The target is DNA-directed RNA polymerase subunit omega from Sulfurovum sp.

Target sequence: MRTEQLTAKAMEKVNFDKYLLANAVGKRAEKIANGAEVLLDYDTSGMKYTDIALREIAEGKITVSLEG

Starting antibody Fv, numbered sequentially along each chain: VH: EVQLVESGGGLVQPGGSLRLSCAASGFTFRYRQMNWVRQAPGKGLEWVGQINDKRQNYTTHYAESVKGRFTISRDDSKNSLYLQMNSLKTEDTAVYYCARLDHVRYSLDYWGQGTTVTVSS VL: DIVMTQTPLSLSVTPGQPASISCKSSQSLEDLIGISYLNWVLQKPGQSPQRLIYEASGRDSGVPDRFSGSGSGTDFTLKISRVEAEDVGVYYCMQSDELITFGQGTKLEIK

The two are predicted to dock like this:
Amino acid sequence: MRTEQLTAKAMEKVNFDKYLLANAVGKRAEKIANGAEVLLDYDTSGMKYTDIALREIAEGKITVSLEG
Amino acid sequence: EVQLVESGGGLVQPGGSLRLSCAASGFTFRYRQMNWVRQAPGKGLEWVGQINDKRQNYTTHYAESVKGRFTISRDDSKNSLYLQMNSLKTEDTAVYYCARLDHVRYSLDYWGQGTTVTVSS
Amino acid sequence: DIVMTQTPLSLSVTPGQPASISCKSSQSLEDLIGISYLNWVLQKPGQSPQRLIYEASGRDSGVPDRFSGSGSGTDFTLKISRVEAEDVGVYYCMQSDELITFGQGTKLEIK
Repeated sequence: MRTEQLTAKAMEKVNFDKYLLANAVGKRAEKIANGAEVLLDYDTSGMKYTDIALREIAEGKITVSLEG
Repeated sequence: EVQLVESGGGLVQPGGSLRLSCAASGFTFRYRQMNWVRQAPGKGLEWVGQINDKRQNYTTHYAESVKGRFTISRDDSKNSLYLQMNSLKTEDTAVYYCARLDHVRYSLDYWGQGTTVTVSS
Repeated sequence: DIVMTQTPLSLSVTPGQPASISCKSSQSLEDLIGISYLNWVLQKPGQSPQRLIYEASGRDSGVPDRFSGSGSGTDFTLKISRVEAEDVGVYYCMQSDELITFGQGTKLEIK
């Protein structure tokens, strides 16, 4: 998935609420830093944890609640 | 409480070697990128290098000024970060800090108190 | 390497007056969702460095609201609305977008 398409796809998952997306990415990145399993099935070495989290959301591996 | 404690500094002659340690506590060390930053007397901060965690295959990166002479390593079972300094030069004289990466903000959130290395004849 | 340039390198301020420090990067520090990886670090006399600002404008825990960061892309500013005696030290901008690079530092003094 191209980088531009990735961001667009992640925004769709949060009903285009950029603040909800940023918060969800941060929370997920912290969970990864504390030992949570990365949910992507390809090599993510060299990626920032926030980039990993963004991809997980875009690919539907993590569901973000729209109600809050 | 997050704590980082550097040790191993001292006086060494040019061309010598020294190994610094950083003992970490209060967080899950094995999932954190760790960094070394130094400060020469009366000068500014200079990034020395970093080591990634196991998920990132412990990859390292170094400032050009130390590449080939310094090696960063870690022992996750001991919550310890290391800096092996070889072929030391007088310009390596500095206070050396270890610092933890904040993976959410992607910046350095905690710093140790530093350990002093003096390279002098 | 990303080069960070701070101005001024030294600043002498009367207590209660504002201060402003500029930081410029040699390339954009902005990511895909608009976050700039520009940090401000304070080193008070005799102390270790400490994070002050992250993501250009986010104040770290315990940082007073008289400190404000702004800017995006390549041009960033740290402002102190009313300088106090405890604000003395050296202020560094630091990019964390591609590895880590510090600016030269700005020494803030009370006159």

All the structures and binding effects described here are predicted by computation, and none has been measured.

The first variant is VH R55K, in CDR-H2, where the arginine hydrogen-bonds to the target backbone at I32, G35 and A36. It scores about level with the starting design, which remains the template, meaning the best design so far. Lysine keeps the bond to A36 and rests against I32, so another long, positive side chain seems an adequate substitute.

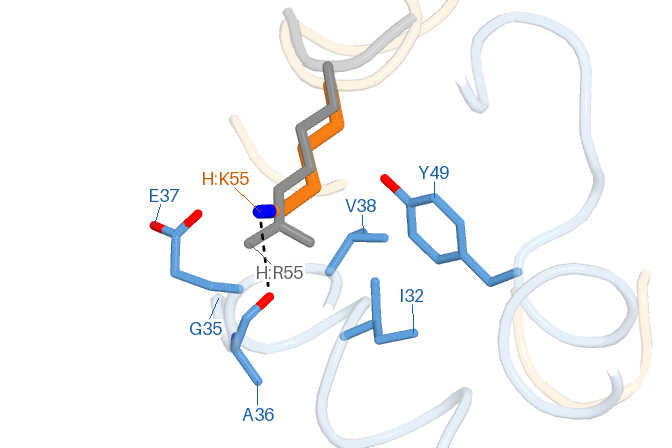
VH R55K near target I32, G35, A36 and Y49, with the old side chain in gray, the new one in orange and target residues in blue. These views use one predicted model apiece and draw its polar contacts as dashes; some don't hold up in repeat predictions, and the text doesn't count them.

VL L32W enlarges a CDR-L1 leucine that touches target T3. The result is roughly a tie, and the template keeps its leucine. Tryptophan spreads across target T3, T7, L21 and L54, but covering more surface brings no clear predicted benefit.

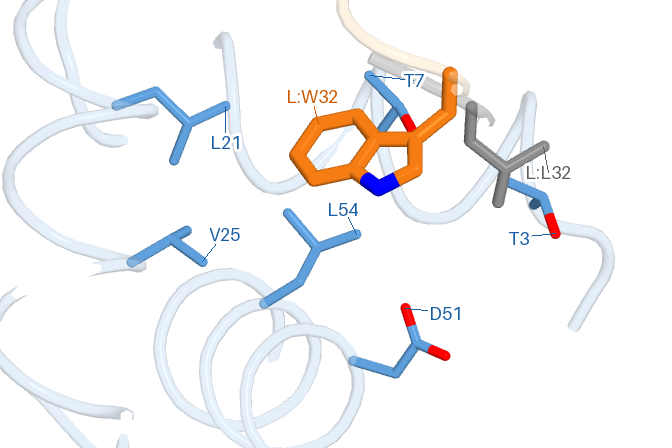
VL L32W with target T3, T7, L21 and L54.

In CDR-H3, VH Y106W replaces a tyrosine that lies against target K48. This variant scores below the template. The tryptophan cannot be placed reliably in the model, which leaves the cause unclear.

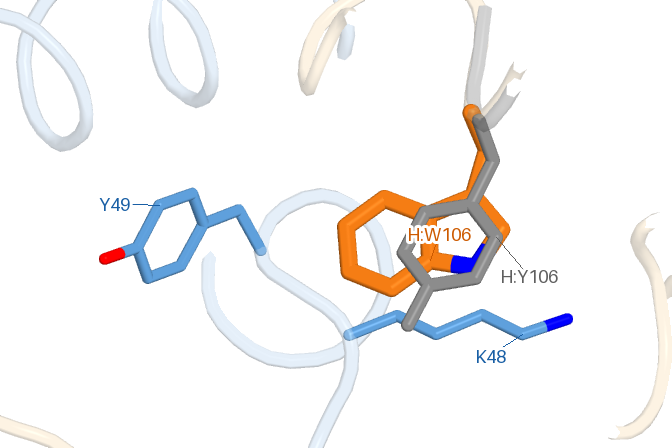
VH Y106W beside target K48 and Y49.

VH V104E puts a charge on the same loop, at a valine that contacts target G26 and E30. It scores far above the template and takes its place. Glutamate keeps those contacts, forms a salt bridge with target K27 and hydrogen-bonds to E30 through its backbone. Elsewhere, VH R32 engages target E30 and N34. A longer, polar side chain probably suits this charged stretch of helix better than a short, greasy one.

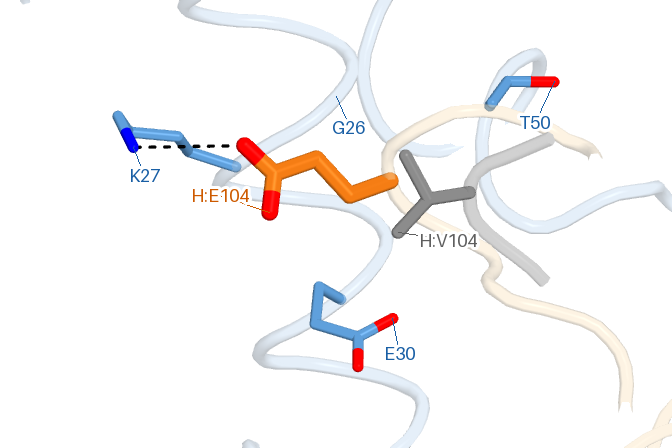
VH V104E with target G26, K27 and E30.

With E104 in place, VH R55A trims the arginine, which now bonds to the target backbone at I32, A36 and G46 and leans on target Y49. The variant scores far below the template. Its modelled placement is uncertain, but a methyl group has neither the reach nor the hydrogen-bond donors of arginine, which may account for the drop.

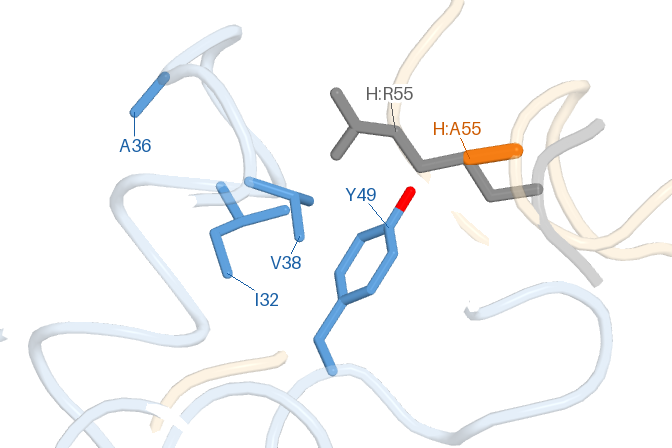
VH R55A with target I32, A36 and Y49.

VH D53K reverses the charge of a CDR-H2 aspartate that hydrogen-bonds to target Y49. This also scores far below the template, and no dependable geometry emerges for the lysine. One plausible reason is that its longer side chain cannot accept a hydrogen bond from the tyrosine hydroxyl.

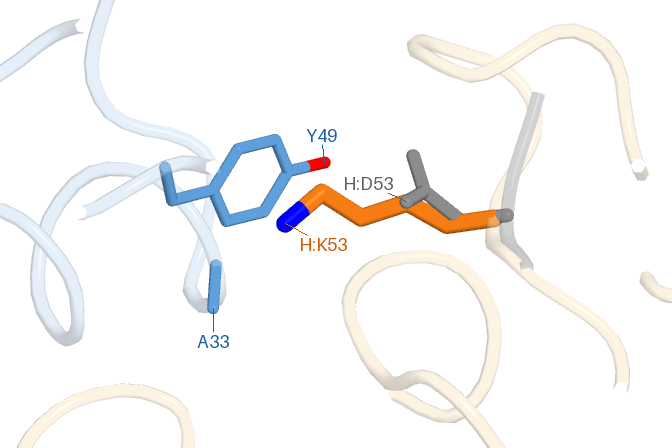
VH D53K laid onto the earlier design's pose, with target A33 and Y49.

VH R55S puts a small polar residue in place of the arginine that reaches the backbone of target I32 and A36. It scores far below the template. Serine hydrogen-bonds to target Y49, but appears too short to make the backbone bonds.

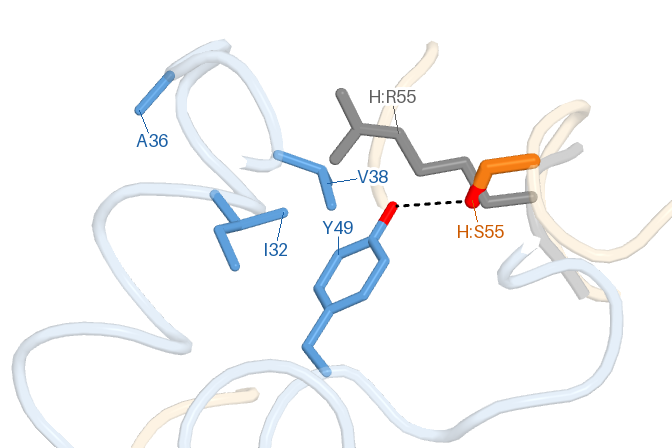
VH R55S near target I32, A36 and Y49.

VH R55W trades that same backbone-binding arginine for a large aromatic ring. Again the variant scores far below the template, this time without a trustworthy placement. Together with lysine, alanine and serine, it suggests that bulk is not enough and that the site prefers a flexible chain with a positive tip, well suited to backbone carbonyls.

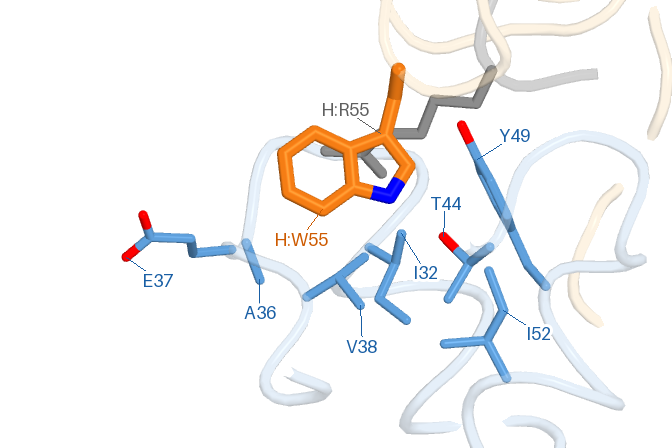
VH R55W among target I32, A36, T44 and Y49.

Over in CDR-L1, VL Y37R changes a tyrosine that has no lasting contact with the target. The variant scores above the template and is carried forward. Arginine makes no lasting contact either, although VH Q56 shifts its hold on the target loop from S45 to M47. The effect may be indirect, and the contacts do not explain it.

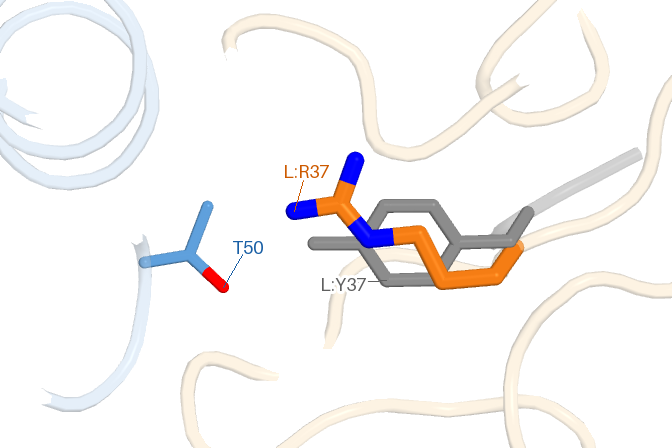
VL Y37R with target T50.

On this template, which carries VH E104 and VL R37, VH Y106W again replaces the tyrosine resting on target K48. It scores below the template. The tryptophan sits against target T50 instead, and VH E104 loses its salt bridge to target K27. The larger ring may be unable to fit where tyrosine does.

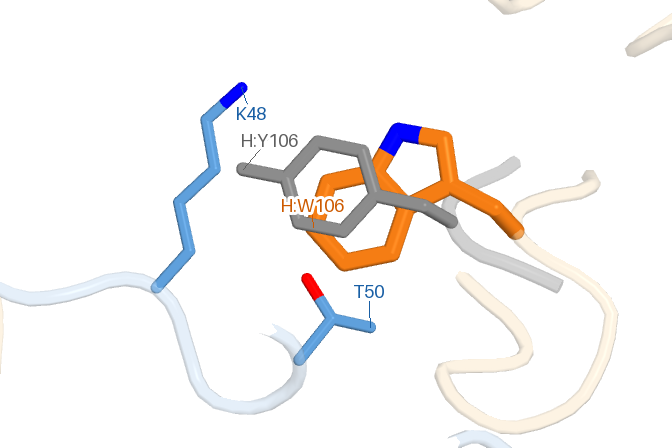
VH Y106W with target K48 and T50.

VH E104V restores the starting valine, removing the glutamate that pairs with target K27 and contacts G26 and E30. The reversion scores far below the template. Valine still touches G26 and E30, but the polar bonds at this position vanish, as do those from VH R32 to target E30 and N34. Packing alone seems insufficient here.

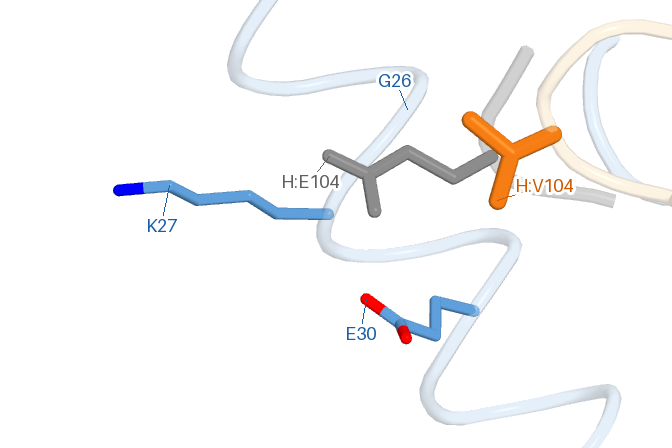
VH E104V beside target G26, K27 and E30.

VH E104R flips the charge of that glutamate, the partner of target K27. It scores about the same as the template, so glutamate stays. Arginine hydrogen-bonds to target N23 and lies along G26, K27 and E30. The K27 salt bridge therefore looks dispensable, and what both residues likely offer over valine is length and a polar end.

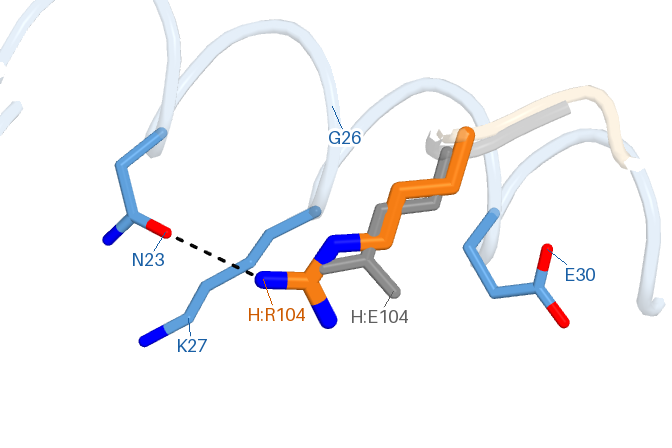
VH E104R with target N23, G26, K27 and E30.

In CDR-H1, VH Q33W replaces a glutamine that does not consistently reach the target. Scoring above the template, this variant becomes the new one. Tryptophan settles against target K48 and Y49 and hydrogen-bonds to Y49, which also gains bonds from VH R55 and the backbone of VH Y31. The ring probably helps by filling unused space beside residues the binder already grips.

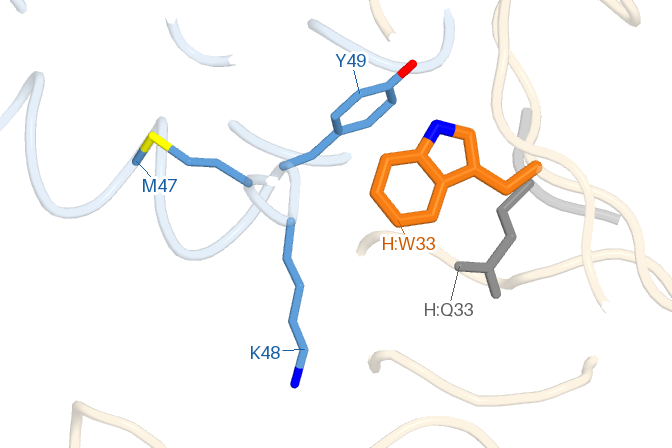
VH Q33W with target M47, K48 and Y49.

VH D53L swaps the aspartate bonded to target Y49 for a nonpolar residue of similar shape. It scores far below the template. Leucine only grazes Y49, VH W33 loses its hold on that tyrosine, and VH R55 lets go of target A36. The aspartate thus appears to support its neighbours' contacts as well as its own.

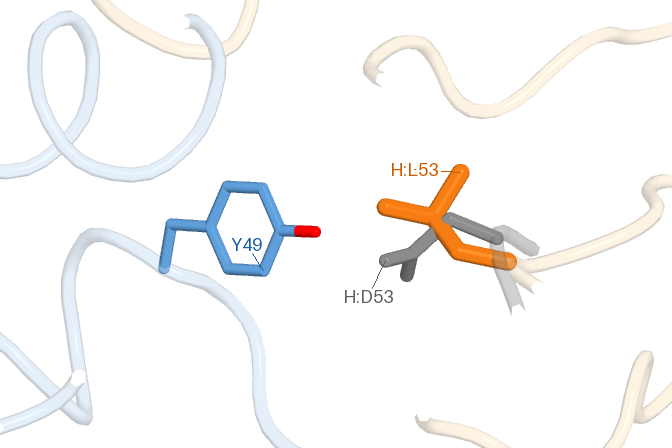
VH D53L beside target Y49.

VH D53N turns the same aspartate, Y49's hydrogen-bond partner, into its neutral amide. The variant scores below the template, a milder loss than with leucine. Asparagine still bonds to target Y49, but hydrogen bonds from VH W33 to Y49 and from VH R55 to target I32 and A36 disappear. The negative charge may help hold the nearby arginine in position.

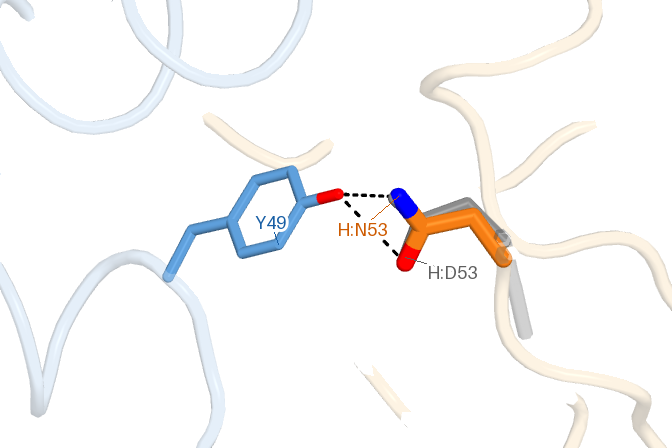
VH D53N beside target Y49.

The best design overall combines VH Q33W/V104E with VL Y37R. It scores far above the starting design, and its interface is predicted with confidence.

Its sequence: VH: EVQLVESGGGLVQPGGSLRLSCAASGFTFRYRWMNWVRQAPGKGLEWVGQINDKRQNYTTHYAESVKGRFTISRDDSKNSLYLQMNSLKTEDTAVYYCARLDHERYSLDYWGQGTTVTVSS VL: DIVMTQTPLSLSVTPGQPASISCKSSQSLEDLIGISRLNWVLQKPGQSPQRLIYEASGRDSGVPDRFSGSGSGTDFTLKISRVEAEDVGVYYCMQSDELITFGQGTKLEIK

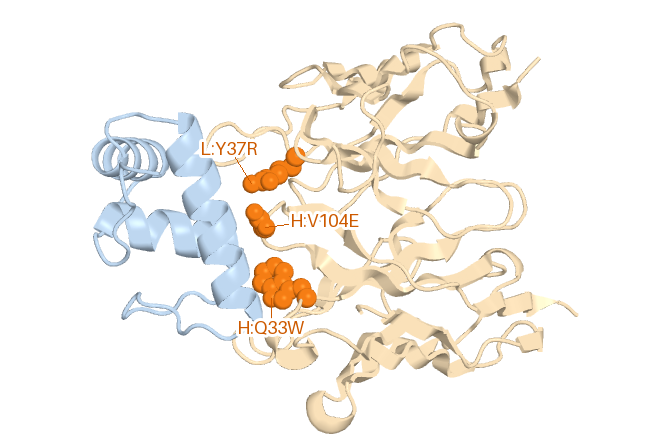
The whole final complex, with the target in pale blue, the binder in pale orange and the side chains that differ from the start as orange spheres.

The predictions favor a binder that surrounds target K48 and Y49. That means tryptophan at VH 33 against both, aspartate at VH 53 bonded to Y49, and tyrosine at VH 106 against K48, which also pairs with VL D97. VH 55 does best with a long, positive side chain that reaches the target backbone around I32 and A36. At VH 104, facing the target helix from G26 to E30, a long side chain of either charge is preferred. Arginine is favored over tyrosine at VL 37 for reasons that remain unclear, while extra bulk at VL 32 makes little difference.

The same predictions argue against small or aromatic residues at VH 55, losing the negative charge at VH 53, valine at VH 104 and tryptophan at VH 106.